Substitutions in a nanobody against an ABC transporter substrate-binding protein

The target was an ABC transporter substrate-binding protein from Paenibacillaceae: MAWGGDPDVIHTLRTMGDIMNRKTEAEAWISEFEKKLQRIRDQIDVRIEPGTTALTFVYYDKEMLIGGEGGTLGKLIYQDYGFRMPDQLKQYADGGTALSLEAFIANPADYYFTQMTDDEMAELTELFKDPLYSTLPAVKNNRIINVSRQKWNYGPYRVDEAVDELIAQMNKLQ

The starting nanobody, numbered sequentially along its chain, was: QVQLVETGGGLVQPGGSLRLSCTASGFRFVMGIVTWYRQAPGKQRELVAVIEGRDGDTNYTDSVRGRFTISRDNTKNMVYLQMNSLKPEDTAVYYCNVYGKDSWGQGTQVTVSS

The two are predicted to dock like this:
Amino acid sequence: MAWGGDPDVIHTLRTMGDIMNRKTEAEAWISEFEKKLQRIRDQIDVRIEPGTTALTFVYYDKEMLIGGEGGTLGKLIYQDYGFRMPDQLKQYADGGTALSLEAFIANPADYYFTQMTDDEMAELTELFKDPLYSTLPAVKNNRIINVSRQKWNYGPYRVDEAVDELIAQMNKLQ
Amino acid sequence: QVQLVETGGGLVQPGGSLRLSCTASGFRFVMGIVTWYRQAPGKQRELVAVIEGRDGDTNYTDSVRGRFTISRDNTKNMVYLQMNSLKPEDTAVYYCNVYGKDSWGQGTQVTVSS
């Protein structure tokens, strides 16, 4: 898992490669993926206004599970694109923690980034029709960016596709 | 800020069974990769089993495959290790860990002795 409360996918593959006696395969994939990430970072052309906030999360079993600032996508969002977590939620930057719906509503962000299947997104979309949520800035302004969970899995090819999906969606923001 | 607690260890005869439990505060297991490790006296900590958070895919080191089963209850935020057909070489302190987090519990002692 390359999202939220998990480590960077490169770190995960390196350590699991050692443990599972697959170090050579893991390092070859990591080398190519690192080159891809650097090319992406060099070519980011979307401008995010300084101070713009984002929150990464997954809606699971009626809870908002915070993604945090780590991991492959978290680093792209918070380090490379320059989004910031809302100040009151920075204690959750390590990721993987459940946030109450009350705290979610009280600490809105300008953007929401999610990693959910189409069915999970439908549940979130239905929740967001409630007036408690529909006036939140990211909901009102249609700034909810979902990278499909089917493309975020433990396997290296799926994380590669998920990075491409995020970049494509960010480029549409122009 | 992740805090892990392992329970369920004990003394058991060869061929016996034990079920270990792992719970966490500050982390929902569905969000991560959960591993069981073990450490025998004088040896390095070694991987035993892994479960991927969302899809629940599992894998095992060869020495326990077919005898141990890792499982998860997302609602209770629990991960389990069912250990069957225990052998003296399974004697160790067992730890759960969320992969990539540098947080370790006290572990739970498993002793297999006649």

All structures and binding outcomes here were predicted by a model, and none was measured in an experiment.

1. Arg28Ile/Gly32Ile/Tyr99His/Lys101Asn sharply lowered predicted affinity relative to the starting nanobody, which remained the parent. In that parent, Arg28 of CDR1 formed a salt bridge with target Glu63, lay against Leu65 and shared a backbone hydrogen bond with Gly96. In CDR3, Tyr99 hydrogen-bonded to target Thr15, and Lys101 paired with target Asp94. The variant could not be placed reliably, so blaming the lost positive charges was only an inference.

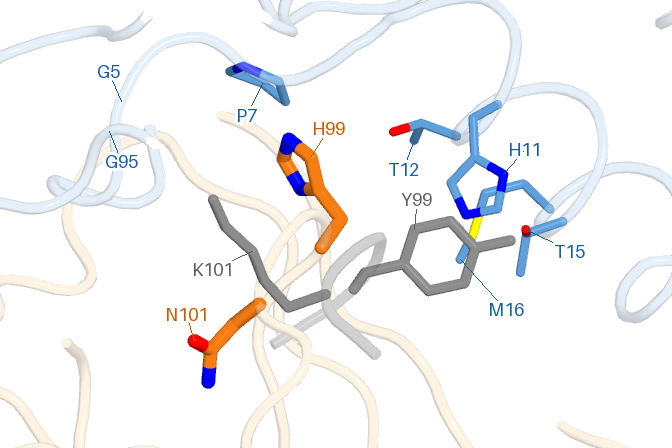
Tyr99His/Lys101Asn is shown with old side chains in gray, new ones in orange, and target residues, including His11, Thr15 and Gly95, in blue. These views use one predicted model apiece and draw its polar contacts as dashes; the description keeps to bonds found in a majority of the models.

2. Arg54Phe/Tyr99Glu raised predicted affinity and became the parent. Arg54 in CDR2 had hydrogen-bonded to the backbone of target Gln115, but sat close to the like charge of target Arg149. In a shifted pose, Phe54 packed against target Val58, Tyr60 and Arg149, while Glu99 kept the hydrogen bond to target Thr15. Trading charge repulsion for aromatic packing was a plausible cause, although neither substitution was tested alone.

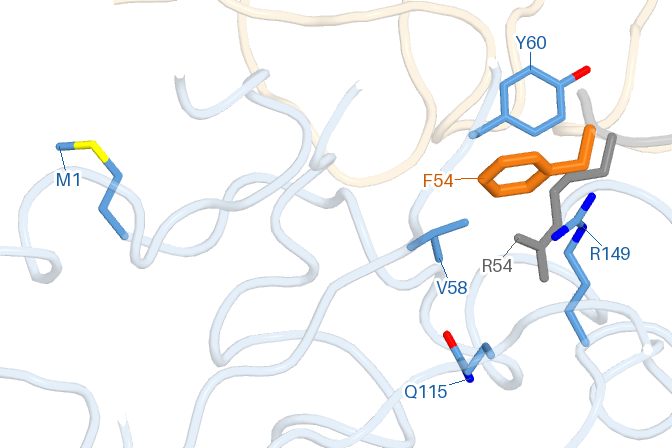
Arg54Phe is shown with target Val58, Tyr60, Gln115 and Arg149.

3. Ile33Leu/Gly53Pro/Gly100Asp/Lys101Arg was expected to be a stronger binder and was carried forward. Leu33 in CDR1 rested on target Thr15, whereas isoleucine had met Thr12. In CDR3, Asp100 reached target His11 from a previously unengaged position, and Arg101 added packing against target Gly4 while preserving a hydrogen bond to the Asp94 backbone. Binder Pro53 made no lasting contact, though it may have stiffened CDR2.

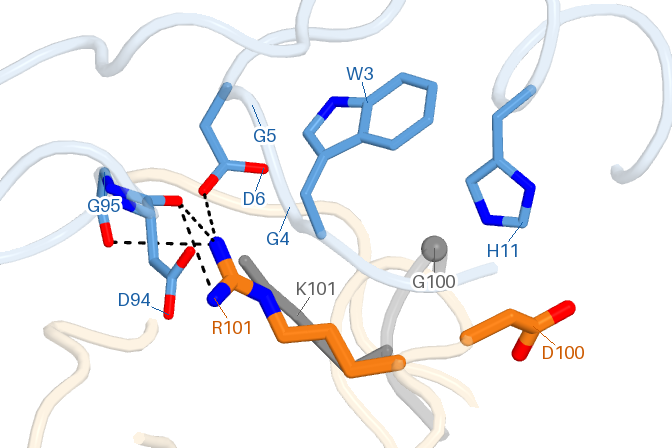
Gly100Asp/Lys101Arg is shown with target Gly4, His11 and Asp94.

4. Phe54Tyr/Asp55Glu left predicted affinity about the same, and the parent was kept. Tyr54 covered the same target residues as phenylalanine, suggesting that the site had room for a hydroxyl. Binder Asp55 had only grazed target Tyr154, whereas the longer Glu55 formed a salt bridge with target Arg149. That pairing brought no evident benefit, perhaps because charged groups must give up water to meet.

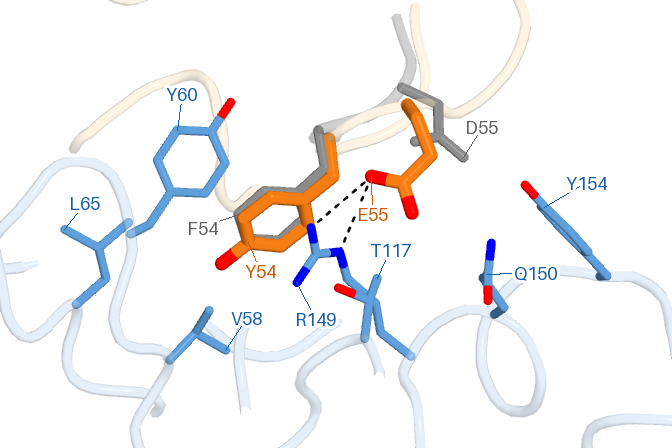
Phe54Tyr/Asp55Glu appears beside target Val58, Tyr60, Arg149 and Tyr154.

5. With Gly26Lys/Phe27Ile/Val30Gly/Arg101Lys, predicted affinity fell steeply. Glycine at binder position 30 removed the side chain that had leaned on target Tyr60, and Ile27 touched target Gly96 but no longer Gly95. Lys101 lost arginine's hold on target Gly4 and the Asp94 backbone. A backbone hydrogen bond from Lys26 to target Thr97 apparently could not offset the thinner packing.

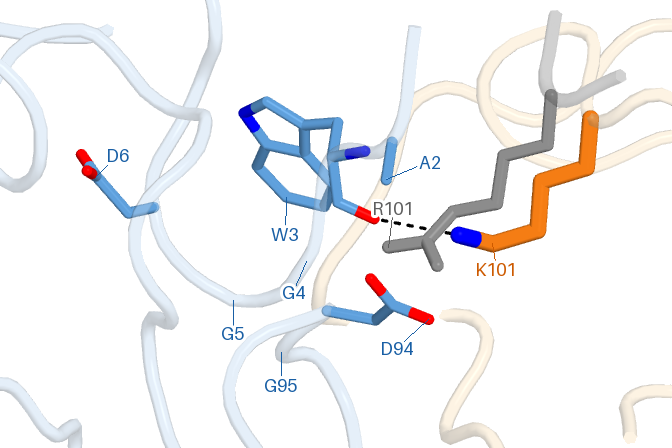
Arg101Lys is shown with target Trp3, Gly4 and Asp94.

6. Arg28Phe/Val30Phe/Phe54Leu/Arg101Pro was expected to be a much weaker binder. No dependable pose emerged, leaving only the parent's contacts to reason from. The substitutions removed the charge facing target Glu63, enlarged the side chain against target Tyr60 and took away the ring on target Val58 and Arg149. Proline may also have distorted CDR3 where Arg101 had met target Gly4 and Asp94.

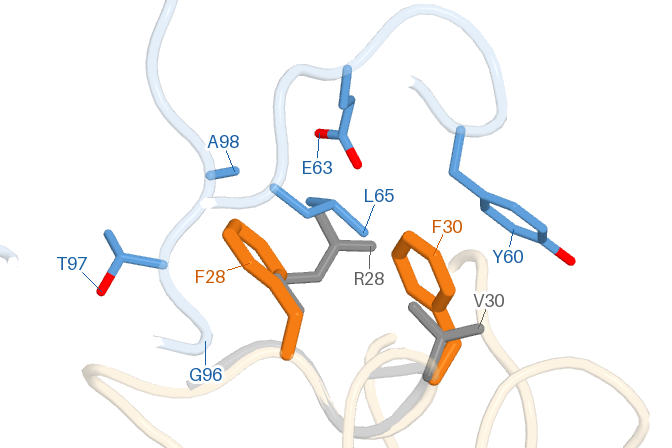
Arg28Phe/Val30Phe, laid onto the parent's pose, appears with target Tyr60, Glu63 and Leu65.

7. Glu99Leu/Asp102Asn made no appreciable difference to predicted affinity and was not adopted. Glu99 had packed against target His11 in this parent, and leucine kept that contact while adding Thr12. Asn102 gave up only a faint touch on target Met1. Since the variant removed both acidic side chains, neither charge appeared essential in this setting.

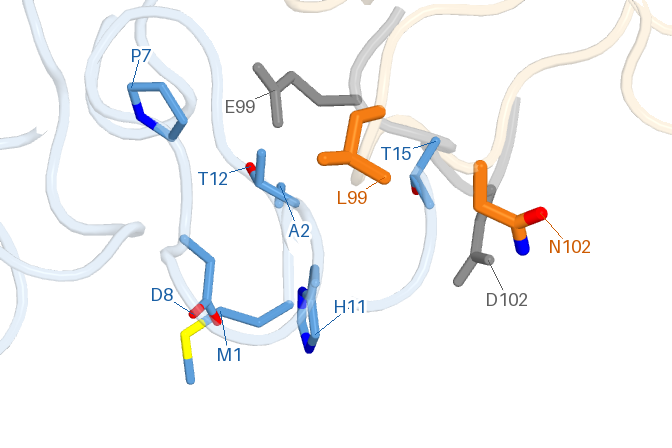
Glu99Leu/Asp102Asn is shown with target Met1, His11 and Thr12.

8. Arg28Met/Glu52Gly caused a large drop in predicted affinity, and its placement on the target was uncertain. Methionine could in principle mimic the aliphatic stem of Arg28 against target Leu65, but offered no charge for target Glu63. Gly52 also removed the CDR2 side chain that had rested on target Met16. Either loss could have contributed.

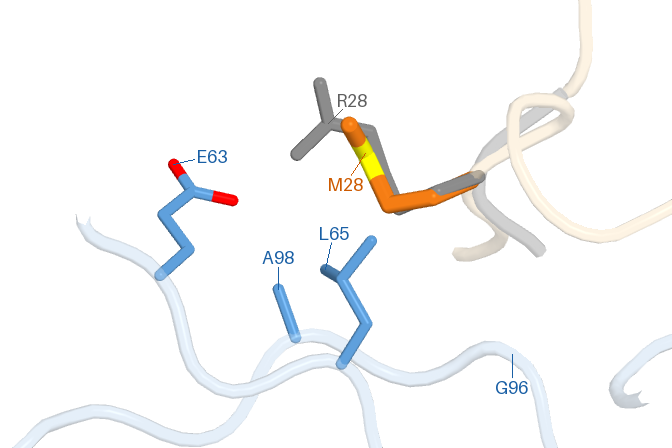
Arg28Met appears among target Glu63, Leu65, Gly96 and Ala98.

9. For Arg28Ile/Met31Tyr, predicted affinity was far below the parent's. Ile28 lost the salt bridge to target Glu63 and exchanged its backbone partner, target Gly96, for Ala2. Met31 had lain against target Leu65, Ile66 and Gly96, whereas Tyr31 turned to target Val58, Tyr60 and Arg149, the patch used by binder Phe54. CDR1 thus found new contacts, but they seemed poor replacements for the old ones.

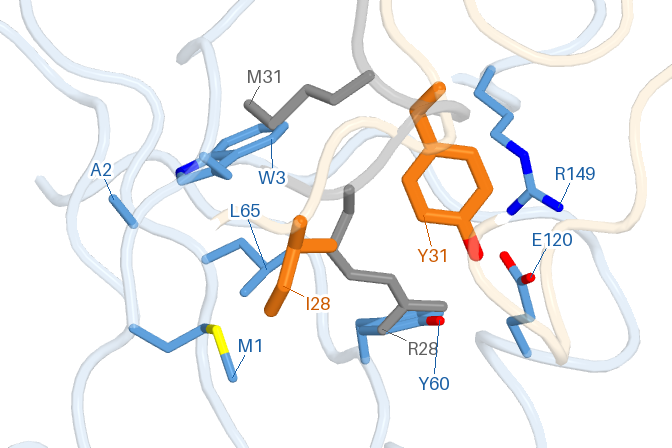
Arg28Ile/Met31Tyr is shown near target Ala2, Tyr60, Leu65 and Arg149, with the parent laid onto the new pose.

10. Leu33Ile/Phe54Arg/Glu99Pro/Arg101Lys was expected to bind far more weakly. The pose shifted, and binder residue 33 moved from target Thr15 to Met16. Arg54 found a salt bridge with target Glu120, but lost Val58 and again brought a positive charge near Arg149. The Pro99 backbone hydrogen-bonded to target His11, while Lys101 only skimmed target Asp94 and Gly95. Renewed repulsion and looser packing were both possible causes.

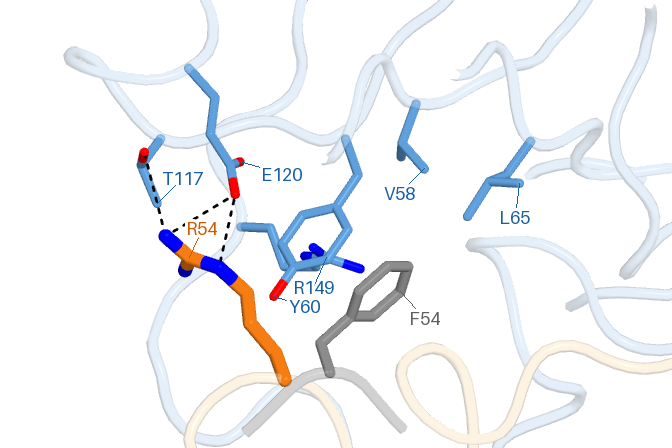
Phe54Arg is shown with target Val58, Tyr60, Glu120 and Arg149.

11. Predicted affinity fell a long way with Leu33Ser/Phe54Trp/Asp55Asn/Arg101Leu. In CDR2, Trp54 retained phenylalanine's partners and Asn55 settled against target Tyr154. The visible losses lay elsewhere: the small, polar Ser33 no longer reached target Thr15, and Leu101 touched target Ala2 in place of Gly4 and Asp94. Those losses offered an explanation, although a cost from the bulkier tryptophan could not be excluded.

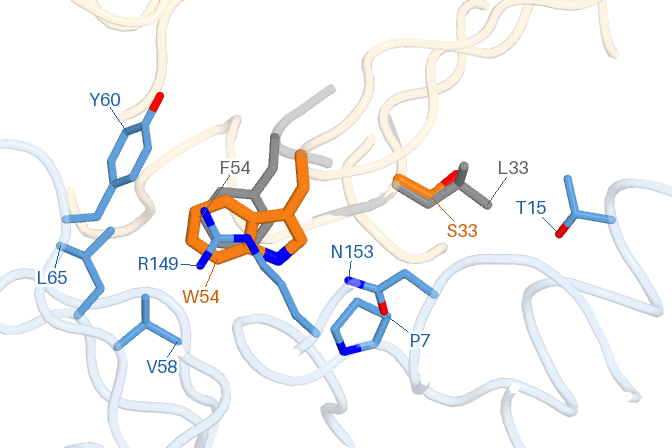
Leu33Ser/Phe54Trp appears with target Thr15, Val58, Tyr60 and Arg149.

12. Met31Phe/Leu33Ile/Glu52Asp/Glu99Gln greatly reduced predicted affinity. In an altered pose, Phe31 kept target Leu65 but exchanged Ile66 and Gly96 for Gly4, Gly5 and Arg149. Binder Ile33 and Asp52 lay against target Met16, and Gln99 moved from target His11 to Trp3. Although unchanged themselves, binder Phe27 lost its packing on target Gly95 and Gly96, and binder Arg28 its backbone bond to Gly96. The rigid ring at position 31 may have helped displace CDR1.

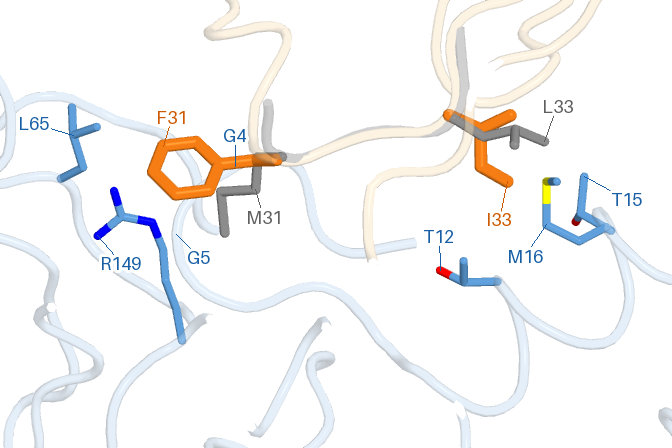
Met31Phe/Leu33Ile is shown near target Gly5, Thr15, Met16 and Leu65, with the parent laid onto the new pose.

13. Gly26Ser/Phe27Ile/Arg28Met/Val50Ile gave what was expected to be a far weaker binder. In the parent, Gly26 and Phe27 had lain along the target loop containing Gly95 and Gly96, and Val50 had met target Met16 and Ile19. The variant yielded no trustworthy pose for comparison, but its outcome fitted the pattern of other variants that removed the charge facing target Glu63.

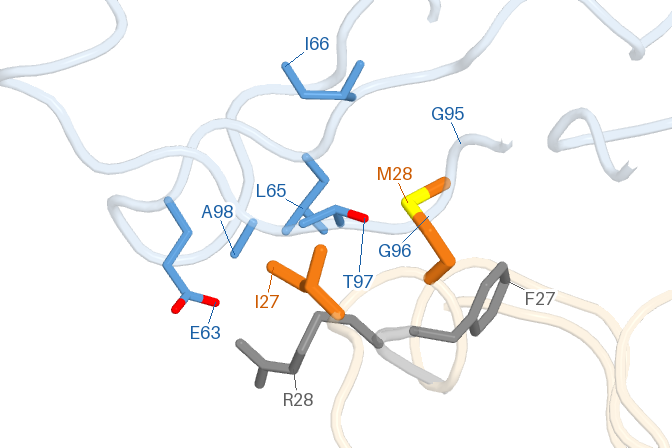
Phe27Ile/Arg28Met, laid onto the parent's pose, appears with target Glu63, Leu65, Gly95 and Gly96.

14. With Phe27Leu/Phe29Leu/Phe54Tyr/Glu99Asn, predicted affinity rose, and this variant became the parent. Where Glu99 had simply rested on target His11, Asn99 bonded to that residue through its own backbone, hydrogen-bonded to the target Gly5 backbone and packed against Trp3. Binder Arg101 also gained target Trp3, while losing its bond to Asp94. Leu27 kept target Gly96, Tyr54 kept phenylalanine's partners, and binder position 29 still made no lasting contact. The rearranged CDR3 contacts were a likely contributor, though no substitution was isolated.

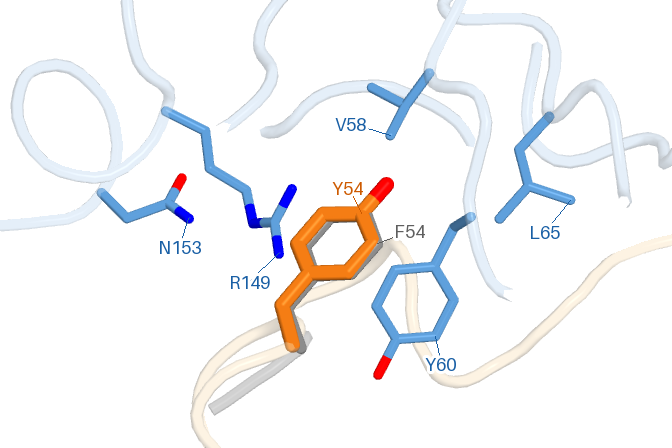
Phe54Tyr is shown with target Val58, Tyr60 and Arg149.

15. Leu27Ile/Leu33Ile/Val50Ile/Asn99Gly was expected to be a weaker binder than the new parent. Gly99 preserved the backbone bond to target His11 but lost Trp3 and Gly5, suggesting a role for the asparagine side chain. Binder Ile27 and Ile50 kept their predecessors' partners, while Ile33 traded target Thr12 for Pro7. The pose also moved, and the hydrogen bonds from Gly26 to target Thr97 and from Asp55 to target Tyr154 disappeared.

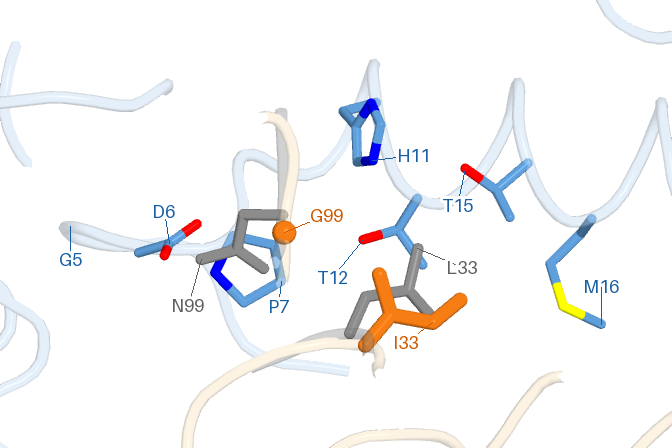
Leu33Ile/Asn99Gly appears with target Gly5, Pro7, His11, Thr12 and Thr15.

16. Arg28Tyr/Thr35Ile lowered predicted affinity drastically. Tyr28 retained arginine's packing on target Leu65 and Ala98 and its backbone bond to Gly96, but offered target Glu63 a hydrogen bond in place of a salt bridge. Ile35 pressed on target Thr15, which threonine had only brushed. The result suggested that the charge at binder position 28 mattered, although Ile35 or the loss of hydrogen bonds to target Thr97 and Tyr154 could have shared the blame.

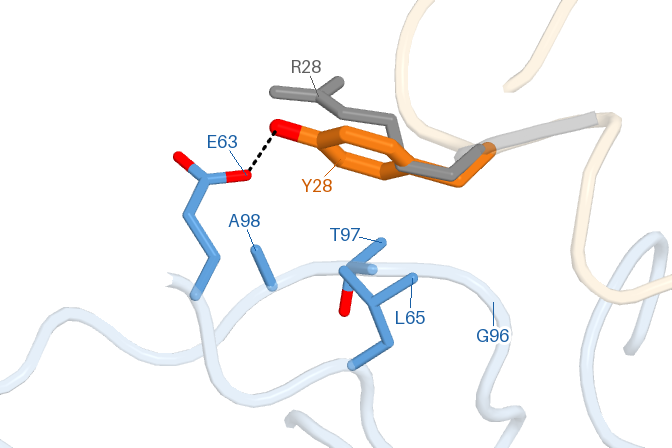
Arg28Tyr is shown with target Glu63, Leu65, Gly96, Thr97 and Ala98.

17. Predicted affinity declined with Met31Phe/Asn99Phe. The flexible Met31 had fitted against hydrophobic target Val58, Leu65 and Ile66, whereas Phe31 lay mostly against target glycines, including Gly67, Gly95 and Gly96. Phe99 touched target Pro7 but gave up Trp3 and the hydrogen bonds to Gly5 and His11. At both positions, a larger ring seemed to replace better-matched chemistry.

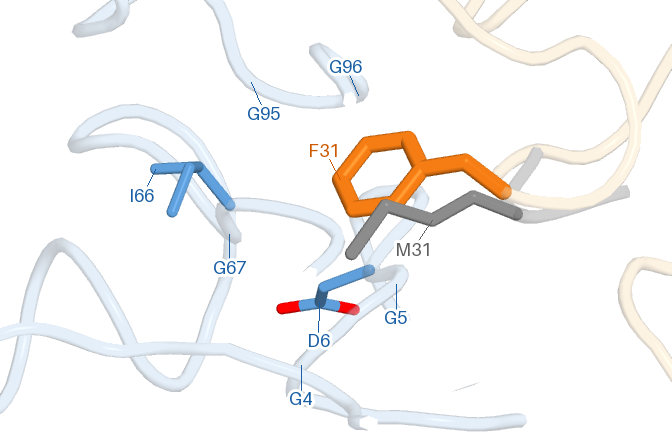
Met31Phe appears among target Gly5, Asp6, Ile66, Gly67, Gly95 and Gly96.

18. Gly26Glu/Leu33Met/Glu52Phe/Asn59Ala was expected to bind more weakly, so the parent stood. Glu26 lost the backbone hydrogen bond that glycine had made to target Thr97. Binder Met33 and Ala59 kept the existing partners, and Phe52 packed against target Thr12 and Met16. Meanwhile, Val50 lost target Met16 and Asp55 lost its bond to target Tyr154, so the new ring may have gained contact at its neighbors' expense.

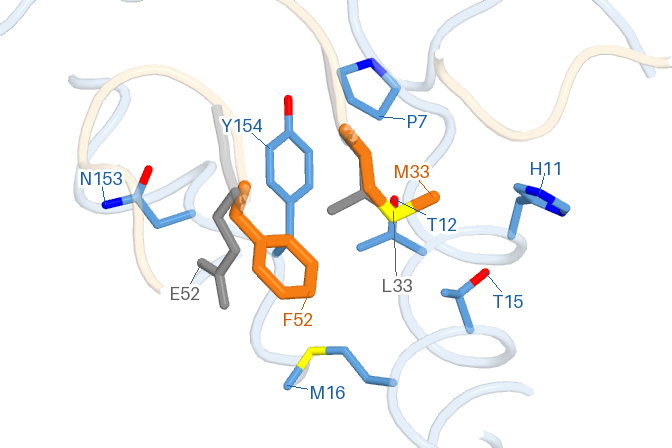
Leu33Met/Glu52Phe is shown with target Thr12, Thr15, Met16 and Tyr154.

The best design overall was variant 14, which had a confidently modelled interface and was expected to be a far stronger binder than the starting nanobody. It carried Phe27Leu/Phe29Leu/Ile33Leu/Gly53Pro/Arg54Tyr/Tyr99Asn/Gly100Asp/Lys101Arg, accumulated through variants 2, 3 and 14.

Its sequence was: QVQLVETGGGLVQPGGSLRLSCTASGLRLVMGLVTWYRQAPGKQRELVAVIEPYDGDTNYTDSVRGRFTISRDNTKNMVYLQMNSLKPEDTAVYYCNVNDRDSWGQGTQVTVSS

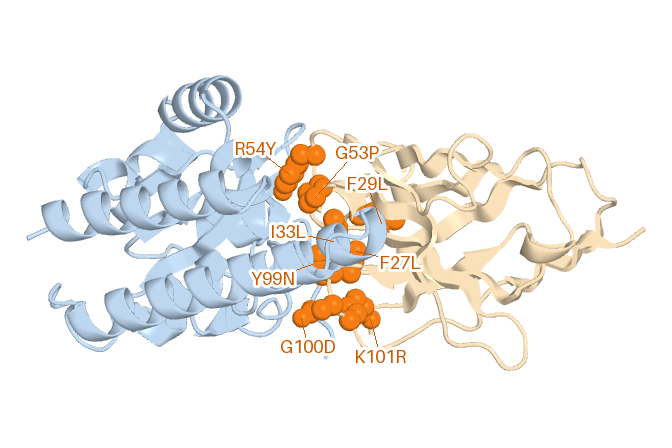
The final complex is shown with the target in pale blue, the binder in pale orange and the side chains that differ from the start as orange spheres.

Against this target, the predictions most consistently favored arginine at binder position 28, paired with target Glu63 and held by its backbone to Gly96. Every variant that replaced it was expected to bind far more weakly, although each carried other substitutions too. Elsewhere in CDR1, they favored Gly26 beside target Thr97, leucine or phenylalanine at 27 against target Gly96, Val30 against target Tyr60, a flexible Met31 on target Leu65 and Ile66, and Leu33 on target Thr12 and Thr15.

In CDR2, the predictions favored phenylalanine or tyrosine at 54 against target Val58, Tyr60 and Arg149, with binder Val50, Asn59 and framework Leu47 covering the target helix around Ile19. In CDR3, they favored a small, hydrogen-bonding Asn99 together with Asp100 and Arg101, engaging the target's N-terminal loop and His11. They disfavored variants with an uncharged residue at binder position 28, an aromatic ring at 31, a positive charge at 54, or side chains too small to reach the target at 30 and 33. Because substitutions always came in groups, each of these preferences remained an inference.